# A nanobody at the loop and strands of a cupin protein

An arginine following a proline-rich stretch of loop marks this site on a cupin domain-containing protein from Microbacteriaceae. Beside it lie strands bearing both charged and hydrophobic side chains. The binder is a nanobody of 118 residues. Every structure and outcome here is computed, not measured in a laboratory.

Target: MTELNSHLLDIATAELAPSPAPARIVSGDPTCKEKVIVDTGSLEIGVWEVTPGVFDSVKHDIGEVVQFVSGAGRIEHPDGTVSPIAAGVVVEFLPGWTGTWYIEETTRKLYTIYKTAPAQA

Starting nanobody: QVQLVESGGGLVQAGGSLRLSCVVSGSVSSNNIIGWYRQAPGKQRELVAAISDLGKTNYVDSVKGRFTISKDNAKKTVYLQMNSLKPEDTADYFCNLYIQTLRSDEVWGQGTQVTVSS

The two are predicted to dock like this:
């Protein structure tokens, strides 16, 4: 059981575990770490960190809301518009989103991933 | 539905080698990552190596230079070649499929035990 009040005291400095590198690396050698805080089966909240590099990303049947904790770079959306990566910036990725992340400095995000479907069988 | 079946674990002396296999059955979406994880008694499960559907690999520092992850798309199989094995590599090894969705949607194999004796 995990109580609703389980919490990470400081997401900026929390210790994260290695996770797989991005599936579609365009350049560089970005590496990833993460820690899942909440996982209900339809909603996941966690902390993720990536080192510099360029990679493509796809959101299939999920949406994602990101608040950047630290880092620098930009995100290029499918319509060609650009969101900055910087502390405090919030970006929403609707289900089906594809785009490219340009990571200039090691970047850490608080993310919420969700499905709109009520439950899985 | 996707299933992962590991094989190739066993008992080996330090300095020896083993090759683990992970056979993937079912249809798998593009942009997937298949990883090998391990869990020693009393420890958390940890990533060992991962390979994307385009063949990009990554490894944790403790296994770099000793372990190689590879895939054979025709056989739908991912391999972990483990060389220069150490007693610290003793663990249950699990294959994992991640297709960039919720963690609860990841697919795990049943695991295969690797024991490295001195």
């Amino acid at each position: 059981m995990t109580e609703l009040n389980s919490h990470l005291l400081d997401i900026a400095t929390a210790e994260l575990a290695p996770s797989p590198a991005p599936a579609r690396i365009v350049s560089g050698d970005p590496t990833c770490k993460e820690k899942v805080i909440v996982d209900t089966g339809s909603l996941e909240i966690g902390v993720w960190e990536v080192t510099p590099g360029v990679f493509d990303s796809v959101k299939h049947d999920i949406g994602e809301v990101v608040q950047f904790v630290s880092g620098a770079g930009r995100i290029e959306h499918p319509d060609g518009t650009v969101s900055p990566i910087a502390a405090g910036v919030v970006v929403e990725f609707l289900p089906g989103w594809t785009g490219t992340w340009y990571i200039e400095e090691t970047t850490r995000k608080l993310y919420t991933i969700y499905k709109t479907a009520p439950a899985q069988a | 539905q996707v299933q992962l079946v590991e094989s190739g674990g066993g008992l080996v002396q330090a300095g020896g080698s083993l090759r683990l296999s992970c056979v993937v059955s079912g249809s798998v979406s593009s942009n997937n990552i298949i990883g090998w994880y391990r869990q020693a008694p009393g420890k958390q499960r940890e990533l060992v190596a991962a390979i994307s559907d385009l063949g990009k690999t990554n490894y944790v520092d403790s296994v770099k230079g000793r372990f190689t992850i590879s895939k054979d798309n025709a056989k739908k199989t991912v391999y972990l070649q483990m060389n220069s094995l150490k007693p610290e590599d003793t663990a249950d090894y699990f294959c994992n499929l991640y297709i960039q969705t919720l963690r609860s949607d990841e697919v795990w194999g049943q695991g295969t035990q690797v024991t490295v004796s001195s």

Numbering runs sequentially along each chain, without an antibody numbering scheme. At the start, CDR1, CDR2 and part of the framework meet the target's loop from Pro18 to Arg24, while CDR3 reaches its strands. All mutations are in the nanobody, and each mutant is built on and compared with the best design so far.

## The Arg24 loop and nearby strands

Asn31Phe is flagged for a large predicted loss of affinity. Asn31, in CDR1, lies against the target's Arg24 and hydrogen-bonds to it. Phenylalanine cannot make that bond, which may matter in this starting pose, but the mutant has no reliable placement to inspect.

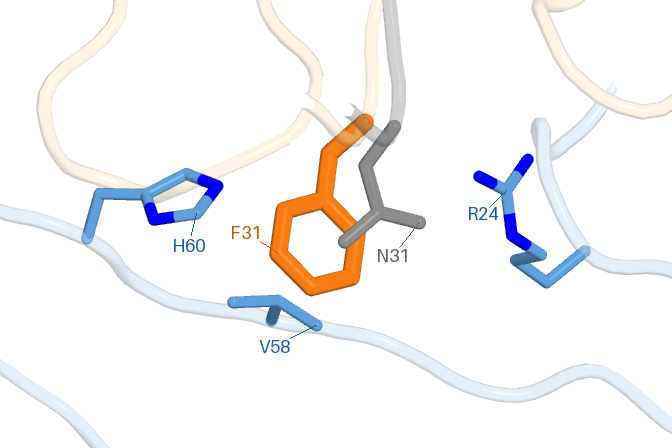
Asn31Phe laid onto the earlier pose near target Arg24, Val58 and His60, with the old side chain gray, the new one orange and target residues blue. Throughout, dashed lines are the polar contacts of just the one model drawn; the discussion ignores those that don't recur across predictions.

Modeling suggests that Leu54Gln with Gln100Asp gains affinity. In CDR2, Gln54 keeps leucine's contact with target Arg24 and adds a hydrogen bond to the Ile25 backbone. In CDR3, Gln100 only grazed the target, whereas Asp100 hydrogen-bonds to its Ser57 and Val58 backbone and pairs with Lys59. The pose shifts, and either mutation could be responsible for the gain. Both are kept.

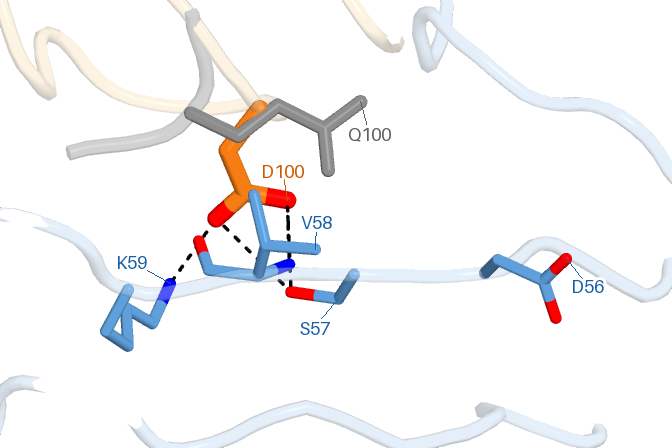
Gln100Asp near target Asp56, Ser57, Val58 and Lys59, with the old binder laid onto the new pose.

For Tyr98Arg, the prediction is that binding improves. Both side chains at this CDR3 position rest on target Pro20, but arginine also forms a salt bridge with Glu34. That pairing probably explains the gain, even though the nanobody's Asp100 loses its bridge to target Lys59. Arg98 is carried forward.

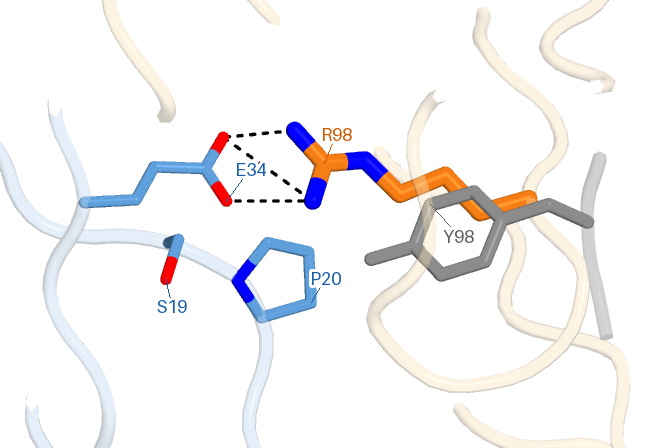
Tyr98Arg beside target Ser19, Pro20 and Glu34.

Following Ile33Leu and Arg103Tyr, the target is expected to be bound less well. Leu33 in CDR1 touches target Pro20 and Ala23, as isoleucine does. Tyr103 in CDR3 hydrogen-bonds to target Glu34 and meets Tyr111, but gives up arginine's salt bridges to Asp39 and Glu44. That trade may be costly, though neither mutation is tested alone.

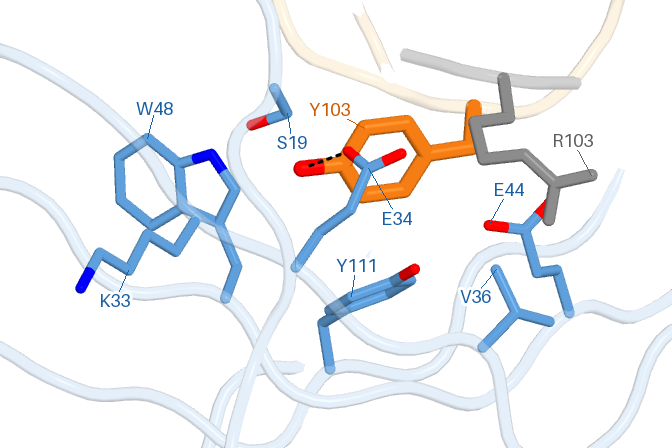
Arg103Tyr among target Glu34, Val36, Glu44 and Tyr111.

Asn31Phe, Arg103Phe and Ser104Leu together seem favorable to predicted binding. Asn31 by now touches target Arg24 and Val58 without its hydrogen bond, and Phe31 extends that contact to Ala23, Asp56 and Ser57. Phe103 surrenders the salt bridges and hardly meets the target. Ser104 offered a backbone hydrogen bond to target Lys115, whereas Leu104 nestles among Ser42, Leu43, Glu44, Ile62, Ile113, Tyr114 and Lys115.

Burying more nonpolar surface plausibly outweighs the lost charge pairs, although no single mutation can take the credit. All three are kept. Notice that Asn31Phe fared badly alone in the starting design: context appears to matter.

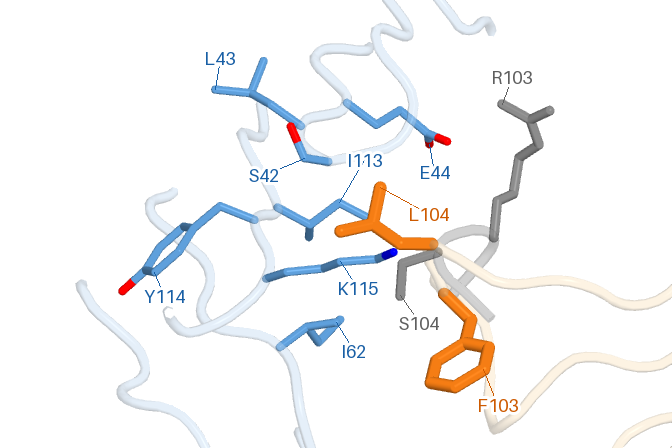
Ser104Leu and Arg103Phe near target Leu43, Glu44, Ile62, Ile113 and Lys115.

## CDR3 beside the target's Val58 and His60

Ile99Val registers as probably neutral for predicted affinity. Valine touches target His60 just as isoleucine does, so the extra carbon seems dispensable. With no gain, Ile99 stays.

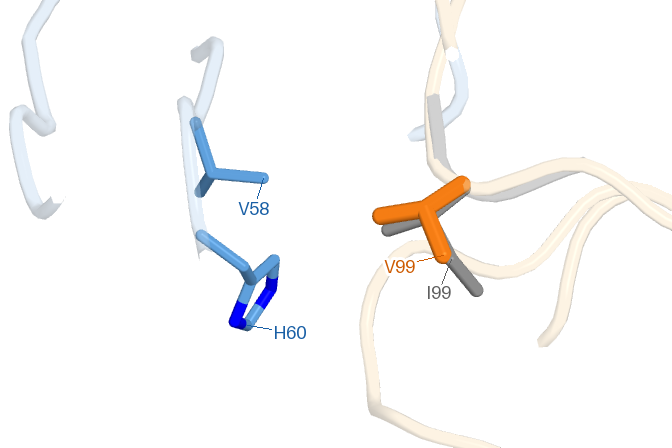
Ile99Val beside target Val58 and His60.

With Asp100Val, modeling suggests a large loss of affinity. Asp100 at this stage hydrogen-bonds to target Ser57 and to the backbones of Ala23 and Val58, tying loop and strand to one carboxylate. Valine merely leans on Val58, and the nanobody's Phe31 and Thr101 also lose contacts. This position apparently needs hydrogen-bond acceptors.

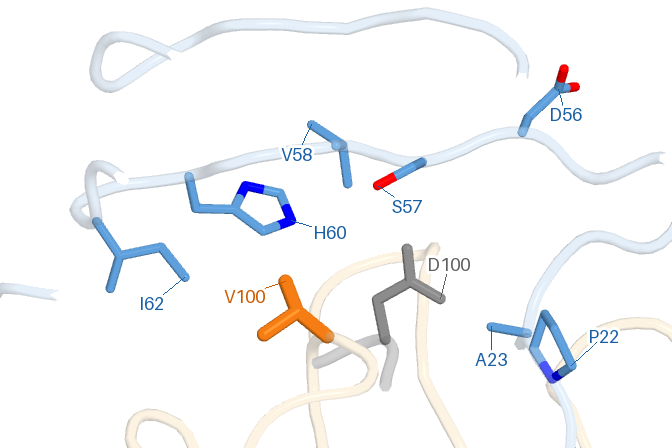
Asp100Val among target Ala23, Ser57, Val58 and His60.

## CDR1 and CDR2 along the proline-rich loop

For Ser29Thr with Ile33Glu, predicted binding worsens sharply. Ser29 only brushes target His60, while Ile33 covers Pro20 and Ala23. The mutant cannot be placed with confidence. A charge forced against that nonpolar patch is the likelier cause, but this is an inference.

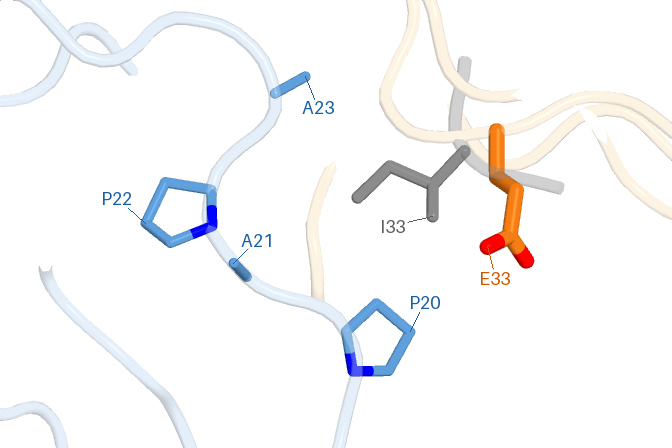
Ile33Glu by target Pro20, Ala21, Pro22 and Ala23.

After Asp53Trp, weaker binding is expected. Asp53 forms a salt bridge with target Arg24, whereas tryptophan finds no lasting contact. The nanobody's Ser52 and Gln54 also lose their hydrogen bonds to the target backbone, suggesting that the charge pair steadies CDR2.

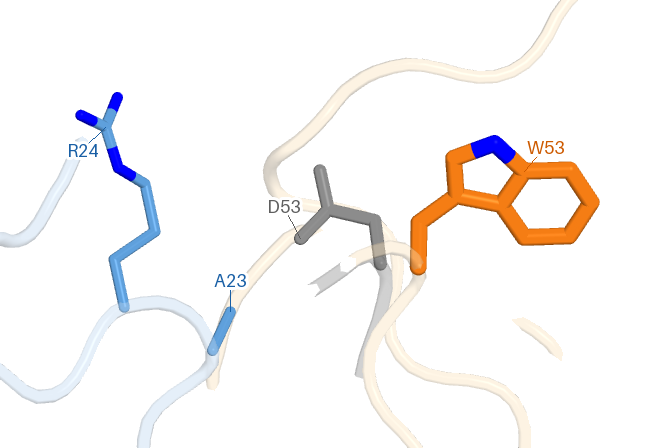
Asp53Trp next to target Ala23 and Arg24.

Asn58Leu with Arg98Gln appears strongly unfavorable to modeled binding. Leucine cannot reproduce the hydrogen bond from Asn58 to the target's Ala21 backbone. Neutral glutamine loses the bridge to target Glu34 and scarcely reaches Pro20. Either loss could contribute.

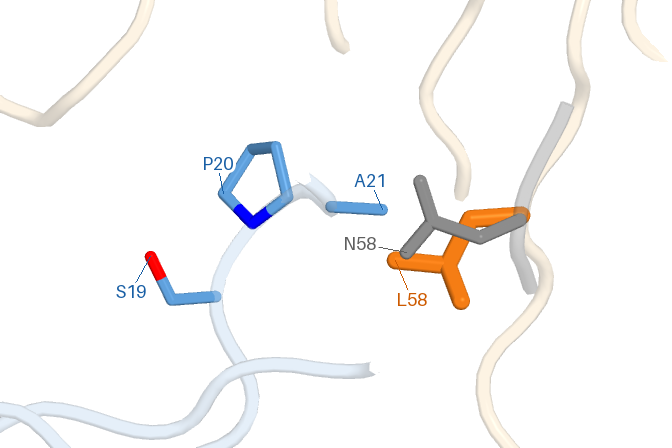
Asn58Leu near target Ser19, Pro20 and Ala21.

## Around the target's Trp48, Glu34 and Arg24

Phe31Arg, Ala50Phe and Leu102Tyr are flagged for a large predicted drop in affinity. Arg31 covers less of the target than phenylalanine and brings a positive charge close to its Arg24. Phe50 adds target Ala21 to alanine's contact with Pro20. Tyr102 hydrogen-bonds to target Trp48 and trades leucine's contact with Tyr111 for Ile113. Repulsion at 31 or crowding at 50 may outweigh the new contacts.

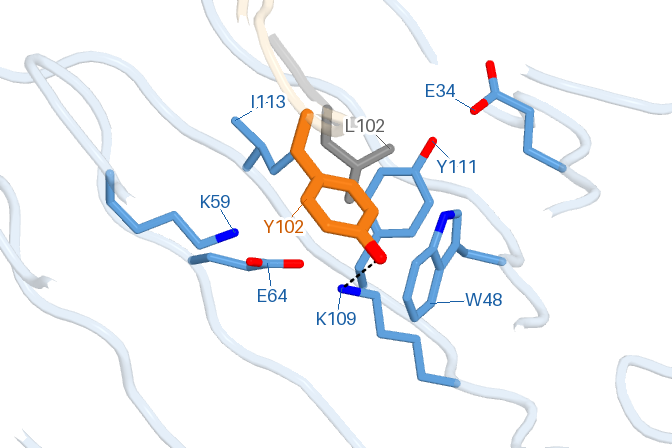
Leu102Tyr among target Trp48, Tyr111 and Ile113.

Modeling suggests that Arg98Asp with Asp105Leu loses much affinity. The original CDR3 residues form salt bridges with target Glu34 and Lys115, respectively, and neither replacement holds a stable contact. Aspartate also offers an acid where the target presents one, a likely mismatch.

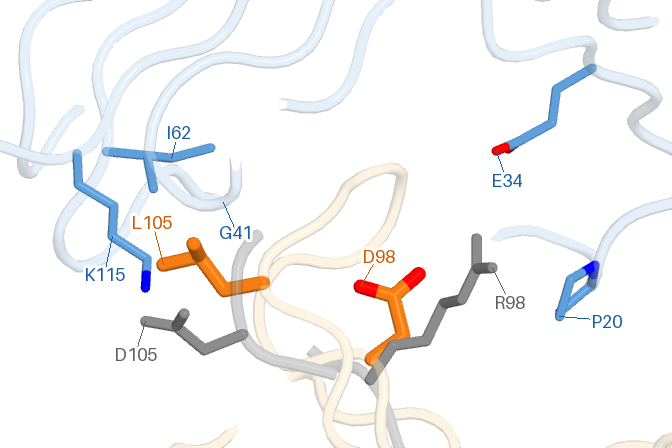
Asp105Leu and Arg98Asp with target Pro20, Glu34 and Lys115.

For Phe31Asp, Asp53Ser and Arg98Trp, computed binding falls steeply. Asp31 picks up a salt bridge to target Arg24 as Ser53 lets it go, but phenylalanine's broad contact disappears. Trp98 keeps target Pro20 without pairing with Glu34, and the nanobody's Asp100 loses its hydrogen bonds. One relocated salt bridge seems unable to cover these losses.

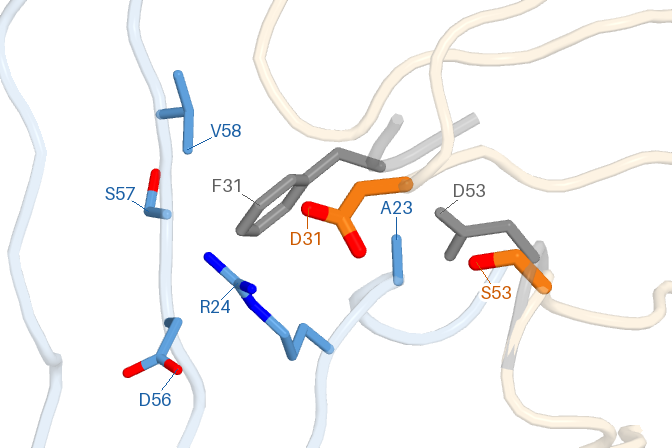
Phe31Asp and Asp53Ser near target Ala23, Arg24, Asp56, Ser57 and Val58.

## The surface between the target's Pro22 and Trp48

Following Ser52Asn and Thr101Glu, the target should be bound about as well as by the best design so far, according to the prediction. Asn52 keeps serine's hydrogen bond to the target's Ala23 backbone and adds one to Pro22. Glu101 leaves target Pro22, stays on Trp48 and pairs with Lys59. The nanobody's Asp100 loses its bond to Ala23, perhaps offsetting these additions. Neither mutation is kept.

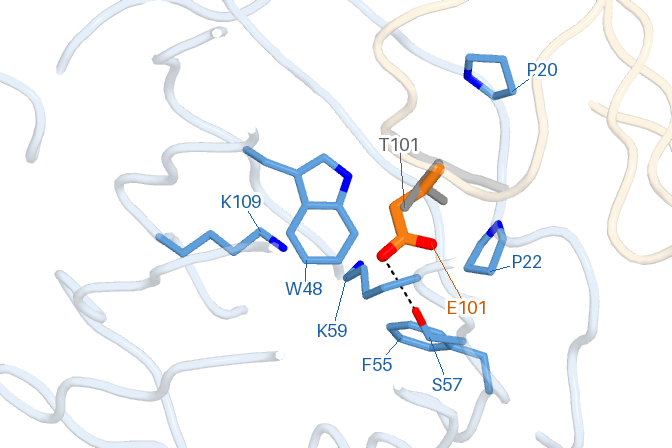
Thr101Glu near target Pro22, Trp48 and Lys59.

Thr101Ile seems inconsequential for predicted binding. Isoleucine also gives up target Pro22 while staying against Trp48. Position 101 thus appears tolerant of quite different chemistries, and threonine remains.

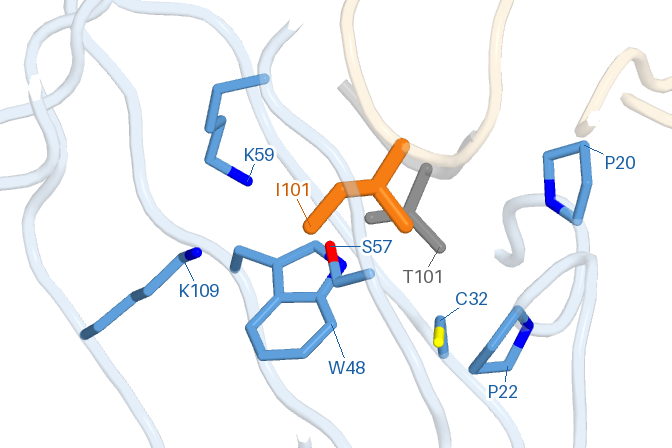
Thr101Ile near target Pro22, Trp48 and Lys59.

## CDR2, Arg98 and the target's loop backbone

Lys56Glu with Arg98Lys is flagged for a predicted loss of affinity. Lys56 in CDR2 lies along target Ile25 and pairs with Asp29, and glutamate does neither. Lys98 keeps the positive charge yet only skims target Pro20 and Glu34. Arginine's longer reach and broad guanidinium group may matter, although the charge reversal at 56 confounds the comparison.

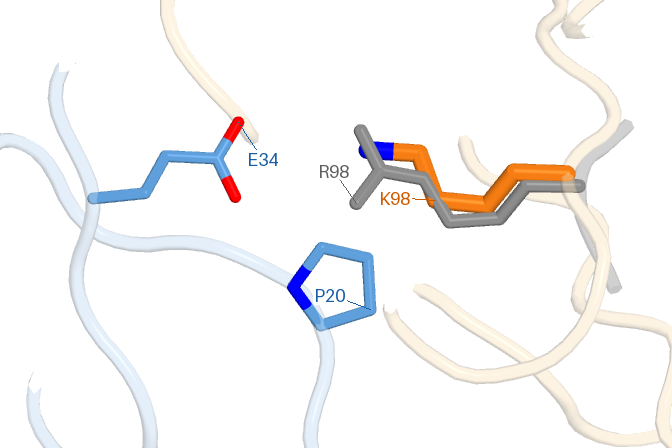
Arg98Lys beside target Pro20 and Glu34.

With Ser52Pro and Asn58Pro, modeling suggests that affinity declines. Proline cannot donate hydrogen bonds, so those to the target's Ala23 and Ala21 backbones vanish. Pro52 still touches Ala23, while Pro58 is nearly out of contact. The rigid rings may also distort CDR2.

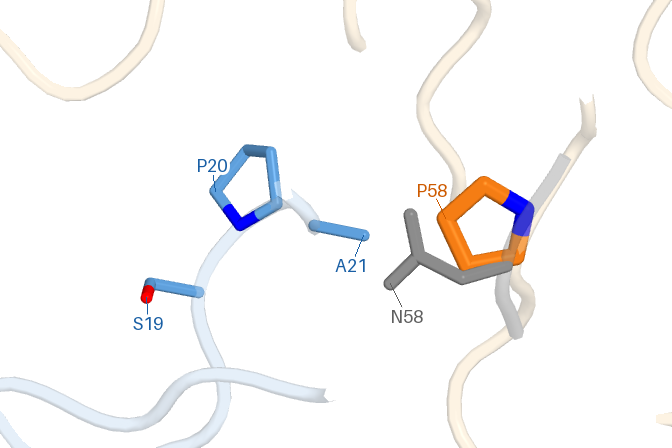
Asn58Pro near target Ser19, Pro20 and Ala21.

For Gln54Tyr, predicted binding holds. Tyrosine stays against target Arg24 and hydrogen-bonds to it, in place of glutamine's bond to the Ile25 backbone. The exchange looks even, and Gln54 stays.

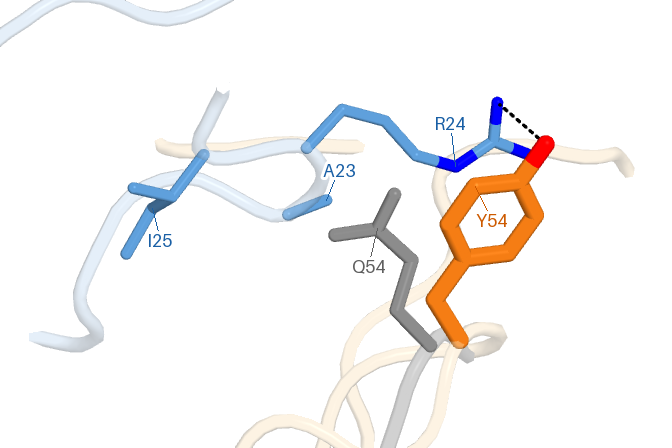
Gln54Tyr beside target Ala23, Arg24 and Ile25.

After Ile33Ser and Asp100Asn, far weaker binding is expected. Small, polar Ser33 retains target Pro20 but loses Ala23. Asn100, though shaped like aspartate, makes none of its hydrogen bonds and only grazes target Val58, Lys59 and His60. This hints that the carboxylate itself matters, but Ser33 may share the blame.

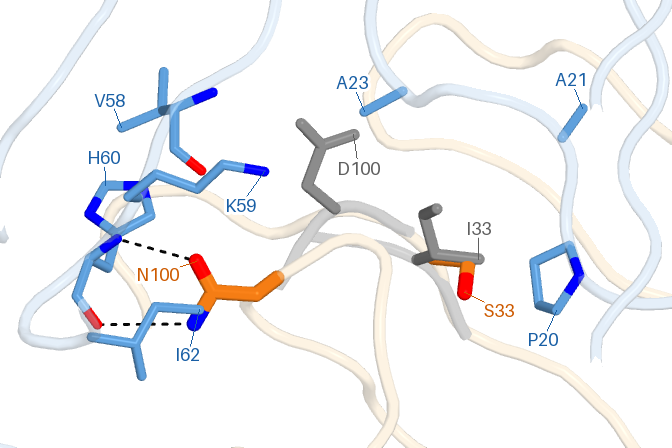
Asp100Asn and Ile33Ser near target Pro20, Ala23, Val58, Lys59 and His60.

## What the target wants

The best design overall carries Asn31Phe, Leu54Gln, Tyr98Arg, Gln100Asp, Arg103Phe and Ser104Leu. It is predicted to bind far better than the starting nanobody, with a confidently modeled interface.

Final nanobody: QVQLVESGGGLVQAGGSLRLSCVVSGSVSSFNIIGWYRQAPGKQRELVAAISDQGKTNYVDSVKGRFTISKDNAKKTVYLQMNSLKPEDTADYFCNLRIDTLFLDEVWGQGTQVTVSS

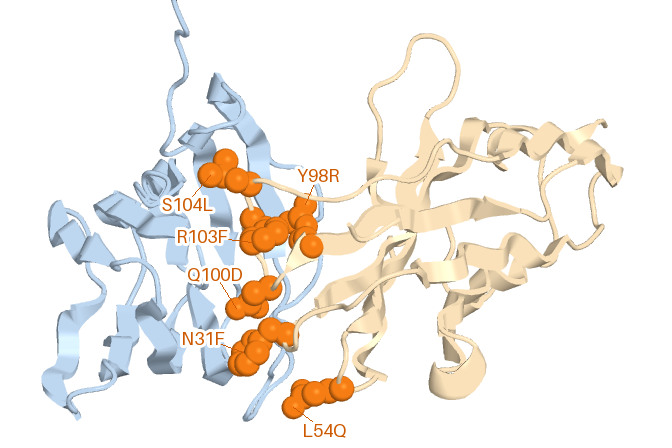
The final complex, with the target pale blue, the binder pale orange and side chains that differ from the start as orange spheres.

The predictions favor a binder that complements the target's charges and bonds to its exposed backbone. Single mutations give the clearest support to Asp100 for the target's Ala23, Ser57 and Val58, to Arg98 for its Glu34, and to Asp53 for its Arg24. Combined mutants also point toward hydrogen-bond donors at 52 and 58, Lys56 facing target Asp29, and Asp105 facing target Lys115.

Among these polar contacts, the favored design sets nonpolar side chains: Ile33 over target Pro20 and Ala23, Phe31 between Arg24 and Val58 once the pose has shifted, Leu102 against Trp48, and Leu104 by Ile62 and Ile113. Positions 54, 99 and 101 accept the alternatives tried with little predicted change.

The predictions argue against replacing the acids at 53 and 100 or the arginine at 98. More tentatively, they discourage polar residues at 33, charged residues at 31, prolines at 52 and 58, and any charge that faces its like on the target.